# Side-chain replacements in a minibinder for the arginine repressor

The target was the arginine repressor from Lactobacillaceae.

Target sequence: MENDKRRKLIQLLINKKKISTQQELIEQLKENGVEVTQATISRDIRSLNIVKKRDDKGLIYYAQAQVSKENMIWKFYETVEQYVYNVQRIEYINVIHTVPNFANVLTALLDSLEIPEVTGSVAGYDTIMIISSSIDDAMVVEKLFEDHIDASLK

Starting binder sequence: SSEEEKQVKKKVLALKAMLEALPVLKKKVEEYGLKEIKDKDFEKVKKAIEKALETPPPSEEWAEAVEEAVNAFAKLAFDIYEKIEKKNQ

Computed backbone of the complex, before any changes:
């Protein structure tokens, strides 16, 4: 609970201004009512995947590592492998059966990929409905899931 | 917000597509002679989808209706195709 509040504040601060050192980040946290050790900040930076970037003028500052589209695609495939039981296409609809409570995670990943073949989606408890504009587009989406479903989870 | 509005549109499109898919599923039931699946099973799902489409978004009531419609449709669809697979064995 306190760790979650602290880590969210770190992300807010580095997004609002360019912070160049751990000492500066500690001071900003203290101004916001959160006192931490340097050891704690070092762990948080690693855990949150915060990296140093350089701007056009040479200033080095902390930023959240940008998740590349390639990394999001690999995360999506990994998530399908771990948490998707089945896909069933009905014309231009794909019905996805997931481990309970993971439909929202997978839907968020799907949305972030902005797949052209996906026109709409909605999550239930353990189900995702994915809508395409054509049967051909839905077959592309079907294959995207089928190629990465772990048959041993059925 | 613009992102919230976009998500609502996606969910409405999915609900409408599910409604349009019910006749397709019913044809599959008839084609494979699946006597265990009755017209009342389709009417139950249709009513859940229509309730979600008639509930004003966004709201907690709408979110619950959408979730119920998705769950009901998916359960029917998987049940139909599982039975088709058993007949093909």
């Amino acid at each position: 609970m306190e760790n979650d509040k602290r880590r969210k504040l770190i992300q807010l601060l580095i997004n609002k201004k360019k912070i160049s050192t751990q000492q500066e980040l500690i001071e900003q946290l203290k101004e916001n009512g959160v006192e931490v050790t340097q050891a704690t900040i070092s762990r948080d930076i690693r855990s949150l995947n915060i990296v140093k970037k350089r701007d056009d003028k040479g200033l080095i500052y902390y930023a959240q590592a940008q998740v590349s589209k390639e990394n999001m695609i690999w995360k999506f495939y990994e998530t399908v492998e771990q948490y998707v039981y089945n896909v069933q296409r009905i014309e231009y609809i794909n019905v996805i059966h997931t481990v309970p409570n993971f439909a929202n995670v997978l839907t968020a990943l799907l949305d972030s990929l902005e797949i052209p073949e996906v026109t709409g989606s909605v999550a239930g408890y353990d189900t995702i409905m994915i809508i395409s504009s054509s049967i051909d587009d839905a077959m592309v989406v079907e294959k995207l899931f089928e190629d990465h479903i772990d048959a041993s989870l059925k | 917000s613009s992102e919230e509005e976009k998500q609502v549109k996606k969910k409405v499109l999915a609900l409408k597509a599910m409604l349009e898919a019910l006749p397709v599923l019913k044809k599959k039931v008839e084609e494979y002679g699946l006597k265990e699946i009755k017209d009342k099973d389709f009417e139950k799902v249709k009513k859940a989808i229509e309730k979600a489409l008639e509930t004003p978004p966004p709201s907690e009531e709408w979110a619950e209706a959408v979730e119920e419609a998705v769950n009901a449709f998916a359960k029917l669809a998987f049940d139909i195709y599982e039975k088709i697979e058993k007949k093909n064995q």

All structures and binding effects described here were computed, and none was measured.

## E20A+L25S+V70L

Predicted binding of E20A+L25S+V70L was greatly reduced relative to the starting design, the initial running best. In the original binder, E20 on helix 1 hydrogen-bonded to target Y92, L25 lay against target I90, and V70 on helix 3 met target V122, G124 and T127. The mutant could not be placed reliably on the target. A lost hydrogen bond, less nonpolar surface and crowding by leucine were all plausible causes.

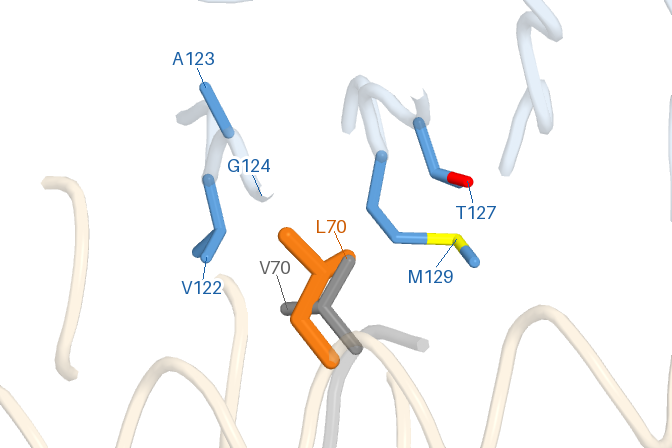
Binder V70L, with the old side chain gray and the new one orange, beside target V122, G124, T127 and M129 in blue. The close-ups each come from a single predicted structure, whose polar contacts are dashed; some don't hold up in repeat predictions, and the text doesn't count them.

## K11Y+F78K+I80V

The calculation strongly disfavored K11Y+F78K+I80V. Binder K11 had rested on target V122, and F78 on target N86, Q88, V95 and H97, while binder I80 had no lasting contact. With no dependable model of the new complex, the loss could not be assigned to one replacement.

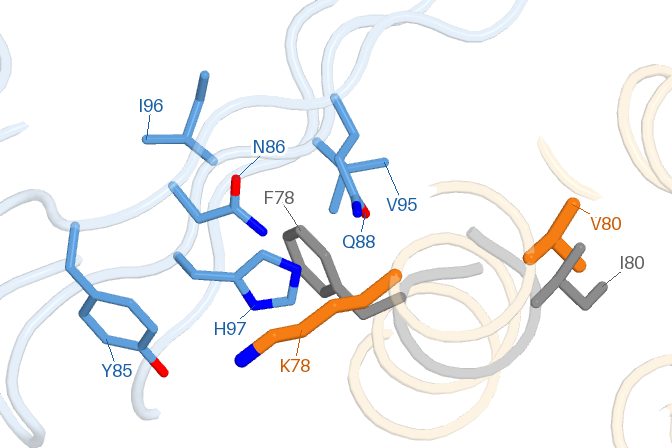
Binder F78K and I80V, shown with target N86, Q88, V95 and H97.

## F78H

F78H alone was predicted to diminish binding. Phenylalanine had spanned target N86, Q88, V95 and H97, whereas histidine retained only H97. The smaller, more polar ring probably covered this patch of the target's strands less effectively.

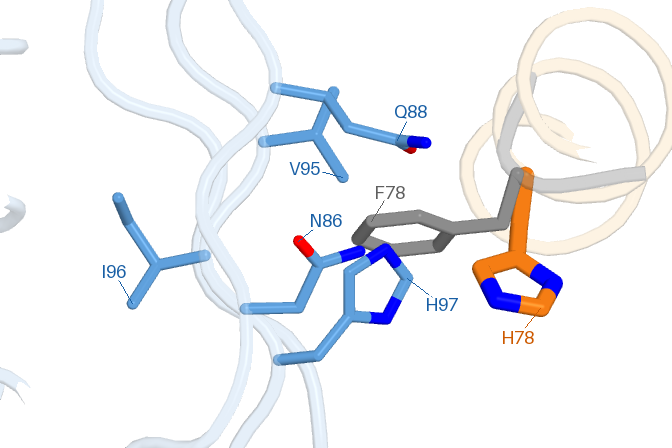
Binder F78H beside target N86, Q88, V95 and H97.

## E20H+A74I+A77S

E20H+A74I+A77S sharply reduced predicted binding and left the binder's placement uncertain. It removed the glutamate that bonded to target Y92 and enlarged two binder alanines: A74, which sat against target T127, and A77, which grazed target I90. Isoleucine may have been too bulky where helix 3 approached the target closely, though its effect was not isolated.

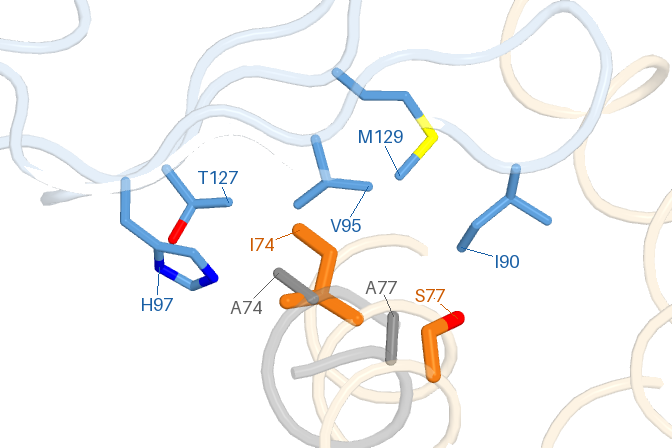
Binder A74I and A77S with target I90, V95, T127 and M129.

## K11Y+E43D+F78K

The mutant K11Y+E43D+F78K was disfavored by the calculation. Binder E43, on helix 2, had no persistent target contact, so suspicion fell on the replacements facing target V122 and the patch around target H97. K11Y+F78K had now appeared in two disfavored mutants, but neither gave a trustworthy complex or separated the pair.

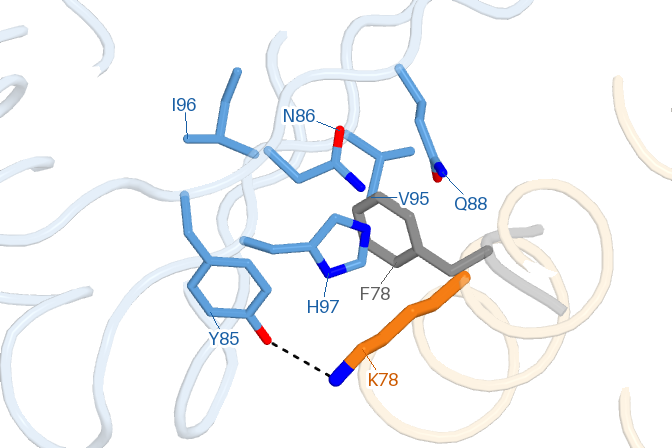
Binder F78K near target Y85, N86, Q88 and H97.

## A14T+E20F+N71H

Predicted binding was reduced by A14T+E20F+N71H. Binder A14 had touched target V122 and I131, while binder E20 and N71 had hydrogen-bonded to target Y92 and the backbone of target Y125, respectively. No clear binding mode emerged. Disturbing those bonds, or bringing a threonine hydroxyl into nonpolar surroundings, could have been responsible.

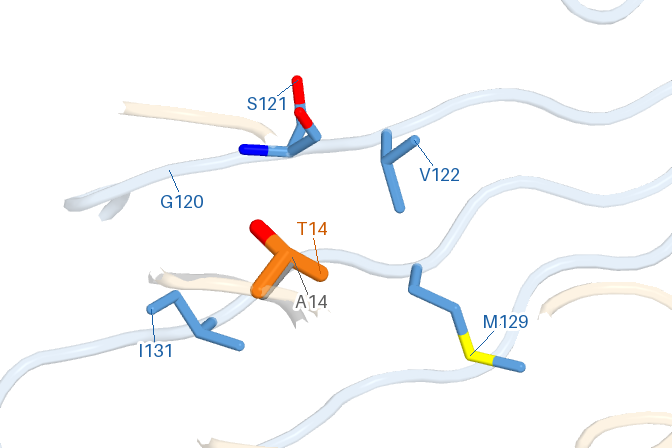
Binder A14T among target G120, V122, M129 and I131.

## F78Y

The calculation disfavored F78Y, leaving the starting design as the running best. Like histidine, tyrosine kept target H97 but lost N86, Q88 and V95. An aromatic ring was evidently not sufficient here, and the added hydroxyl may have forced the ring to shift.

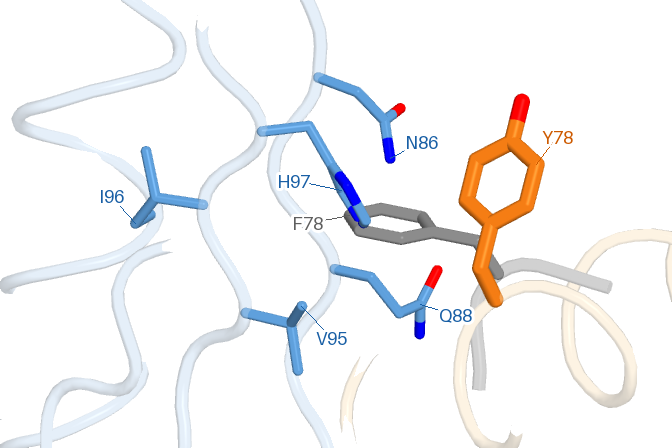
Binder F78Y alongside target N86, Q88, V95 and H97.

## A14V

A14V was predicted to boost binding greatly, and this mutant became the running best. Alanine had reached only target V122 and I131; valine kept these and added target G120, S121 and M129. Its extra methyl groups probably filled a hollow where the target's glycine left room among nonpolar side chains. The gain came despite the loss of a salt bridge between binder K10 and target D111.

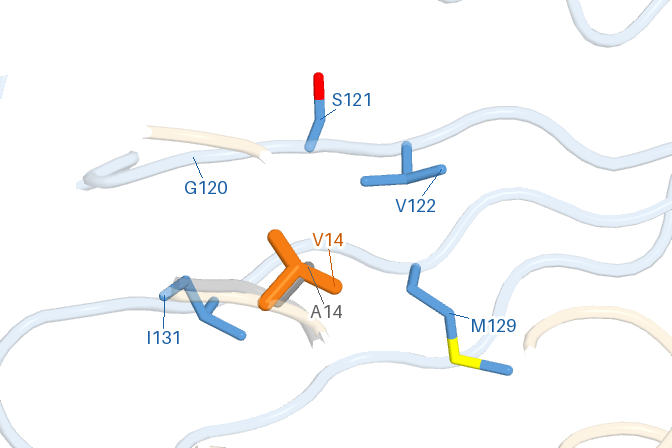
Binder A14V among target G120, S121, V122, M129 and I131.

## E20D

Added to the A14V design, E20D reduced predicted binding. Glutamate had hydrogen-bonded to target Y92, but aspartate only brushed it. Because the charge was preserved and the side chain was one methylene shorter, reach appeared to matter at this position.

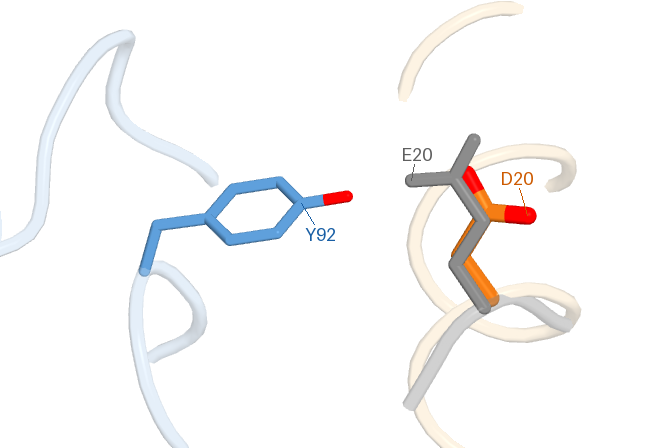
Binder E20D next to target Y92.

## E67A+N71D+E82D

Predicted binding improved with E67A+N71D+E82D, and all three replacements joined A14V in the running best. Binder A67 touched target Y125 as well as G124, the glutamate's former partner. Binder D71 kept the hydrogen bond to the backbone of target Y125, settled against target G124 and Y125, and gained a hydrogen bond to target T127. Elsewhere, binder L13 picked up target I131.

A carboxylate is a good acceptor for backbone amides and hydroxyls, which may have outweighed repulsion from nearby target D126. Binder position 82 had no regular contact before or after, but the individual contributions were not resolved.

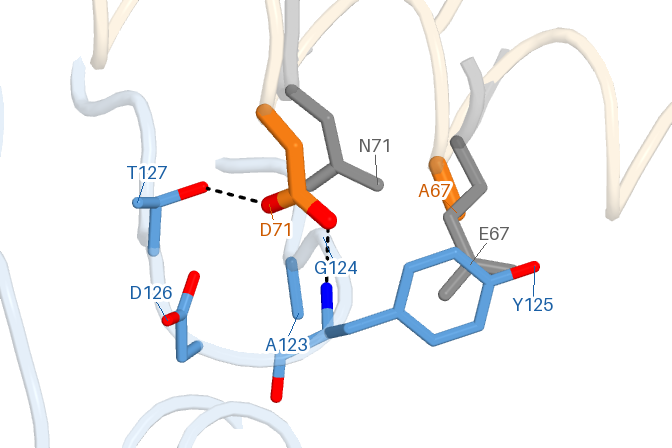
Binder N71D and E67A beside target G124, Y125, D126 and T127.

## K11V+A74G+F78K

K11V+A74G+F78K was favored by the calculation and was carried forward as the running best. Binder V11 kept the contact with target V122. Where alanine had rested on target T127, binder G74 lay only lightly against target V95, H97, T127 and M129. Binder K78 gave up target V95 and I96, retained N86, Q88 and H97, and added Y85 and a backbone-mediated hydrogen bond with Q88.

Binder D71 also gained hydrogen bonds to the backbone of target D126 and T127, and binder Y81 regained target I90. Removing the methyl group at position 74 may have let helix 3 settle differently. F78K had earlier appeared in disfavored mutants, so either its value depended on context or its companions had caused those losses.

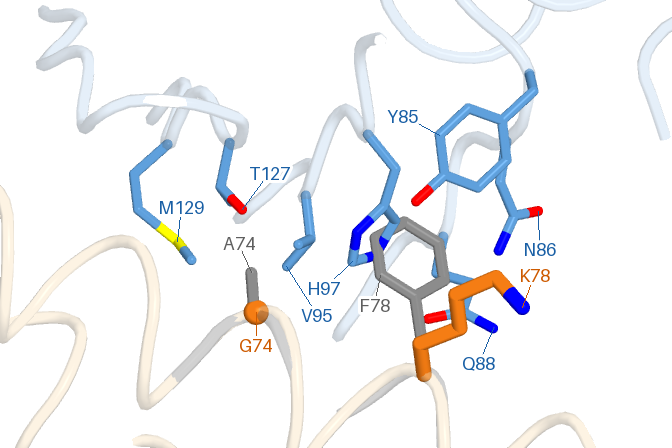
Binder F78K and A74G with target Y85, Q88, H97 and T127, the old binder overlaid on the new pose.

## E20W+A67L+V70Q

E20W+A67L+V70Q was predicted to diminish binding severely, and no reliable complex resulted. Binder E20 had bonded to target Y92, and binder A67 had met target G124 and Y125. Binder V70 had nestled among target V122, A123, G124, T127 and M129, a largely nonpolar site that probably suited a glutamine amide poorly. The other two enlargements could also have contributed.

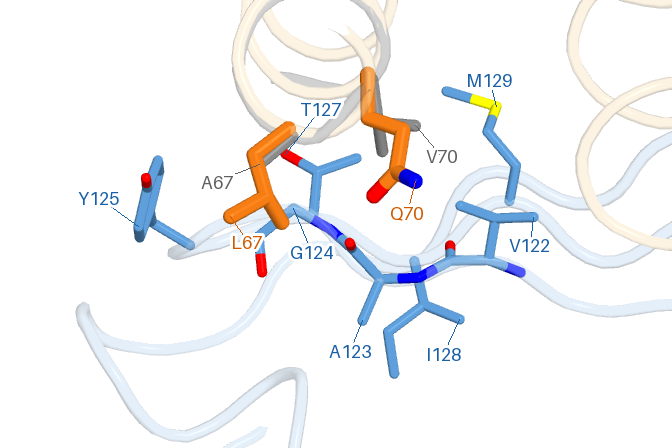
Binder V70Q and A67L with target V122, G124, Y125 and M129, the mutant overlaid on the earlier design's pose.

## L13H

With L13H, predicted binding was reduced. Histidine still touched target I131, as leucine had, but binder A17 lost its contact with target I93. A polar ring was probably a poorer partner for isoleucine and may have disturbed the seating of the next helical turn.

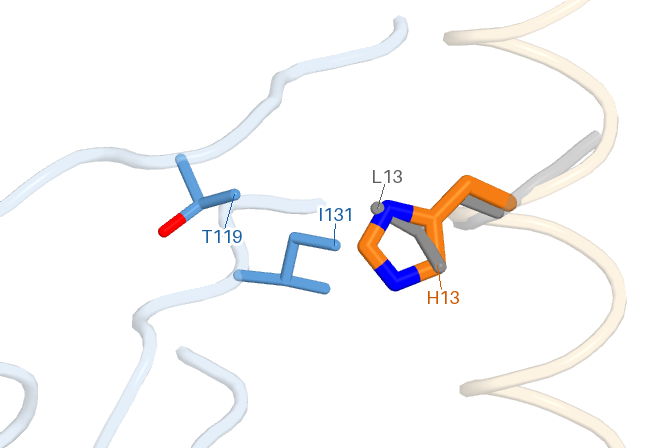
Binder L13H beside target T119 and I131.

## V14L+D71Q+G74S

The calculation heavily disfavored V14L+D71Q+G74S. Each replacement enlarged a binder residue: V14 in the site between target G120 and I131, D71 at its hydrogen bonds to target Y125 through T127, and G74 near target V95. The mutant's position was too uncertain to interpret, but leucine may have overfilled the space that valine fitted, and glutamine changed both length and charge.

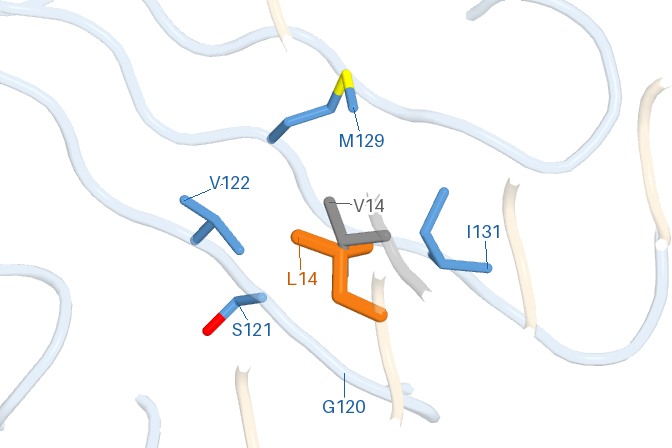
Binder V14L among target G120, V122, M129 and I131.

## V11M+V24Y+A67L

V11M+V24Y+A67L greatly reduced predicted binding. Binder M11 still met target V122, and binder L67 still met target G124 and Y125. Binder Y24 kept target I90 and E91 and even added a hydrogen bond to E91. The only contact lost was the bond from binder D71 to the backbone of target T127, so the contacts did not readily explain so large a decline.

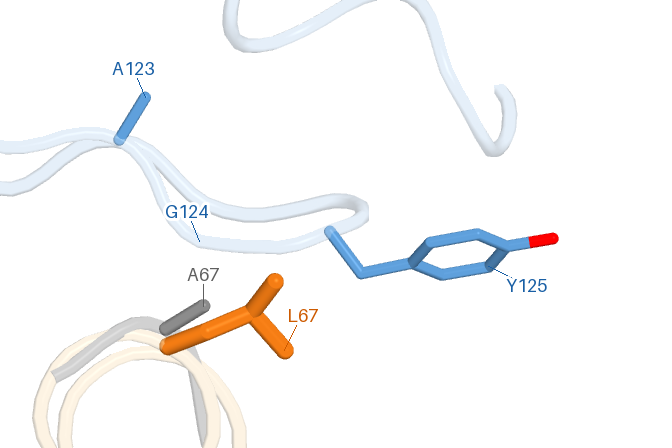
Binder A67L next to target A123, G124 and Y125.

## A21S+D71N+A77E

Predicted binding was much reduced in A21S+D71N+A77E, which had no well-defined bound arrangement. Binder A21 had skimmed target I90 and I93, and binder A77 had skimmed target Q88 and I90. Polar or charged groups may have been costly to bury near those isoleucines. Returning to asparagine at binder position 71 also exchanged an acceptor oxygen for a donor, possibly upsetting the bonds to the target backbone.

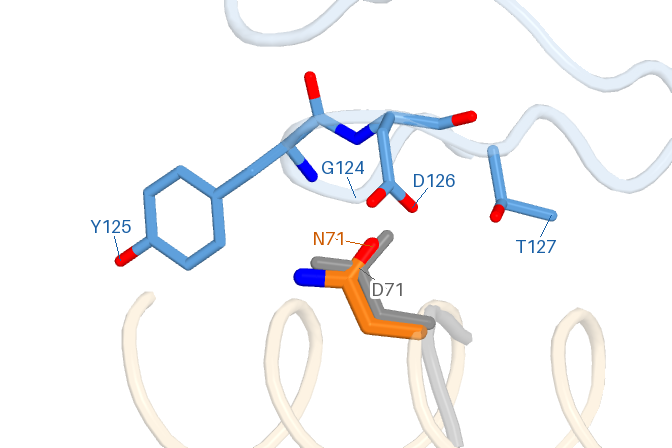
Binder D71N with target Y125, D126 and T127, the mutant overlaid on the earlier design's pose.

## V14H+V70S+Y81L

V14H+V70S+Y81L was strongly disfavored by the calculation. Both binder valines had contacted target V122 and M129, and binder Y81 had lain against target Q88 and I90. The new contacts could not be established, but making both valine positions polar probably weakened the hydrophobic center of the interface.

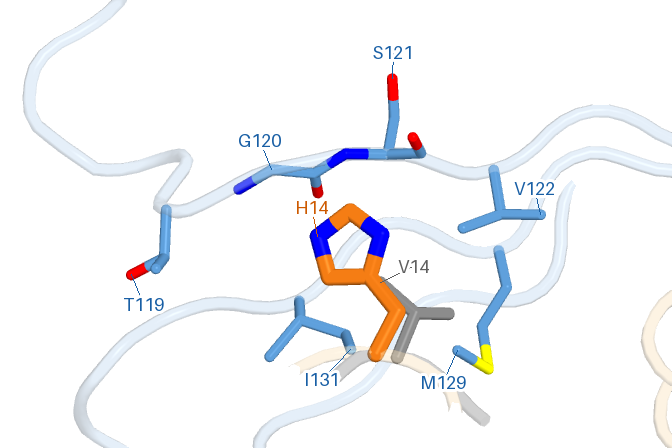
Binder V14H among target G120, V122, M129 and I131.

## L13Y+A21Q+G74Y

L13Y+A21Q+G74Y was predicted to diminish binding drastically, and the model offered no credible placement. Binder L13 had leaned on target I131, while binder A21 and G74 had made only glancing contacts with the target's strands. Light contact need not mean spare room, and the larger side chains may have held the helices away from the target.

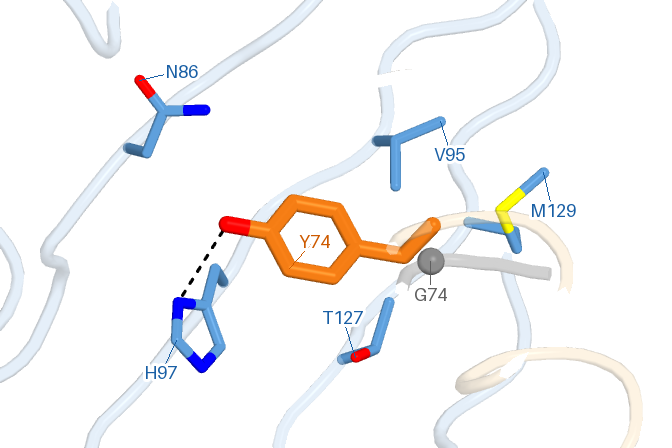
Binder G74Y with target V95, H97, T127 and M129.

## K11V+A14V+E67A+N71D+A74G+F78K+E82D

The best design overall combined these seven replacements. Its predicted binding was greatly improved over the start, and its interface was modelled with confidence.

Final binder sequence: SSEEEKQVKKVVLVLKAMLEALPVLKKKVEEYGLKEIKDKDFEKVKKAIEKALETPPPSEEWAEAVAEAVDAFGKLAKDIYDKIEKKNQ

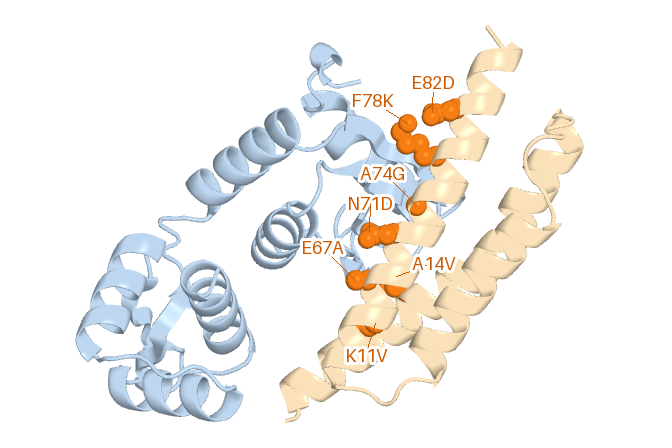
The whole final complex, with the target pale blue, the binder pale orange and the side chains that differ from the start as orange spheres.

## What the predictions favored

The predictions favored compact nonpolar side chains on binder helices 1 and 3, facing target V122, M129 and I131. Valine at binder position 14 was the clearest case and the only gain isolated by a single replacement. Binder V70 shared this surface, and leucine was preferred to histidine at position 13. Binder V11, A17, M18, V24, L25, F73 and Y81 supplied the surrounding packing, although none was tested alone.

The favored polar contacts came from binder E20, long enough to reach target Y92, and binder D71, bonded to target Y125 through T127. At binder position 78, phenylalanine was preferred to histidine or tyrosine, and lysine was favored only together with K11V+A74G.

The calculation disfavored mutants with threonine, leucine or histidine at binder position 14, with replacements of E20 or V70, with leucine at 67, or with anything larger than alanine at 21, 74 or 77. Most of that evidence came from combined replacements, so it supported a general pattern more firmly than any single prohibition: close-fitting hydrophobic residues at the center, small residues where the helices approached the target, and hydrogen-bond acceptors of suitable length at its loops.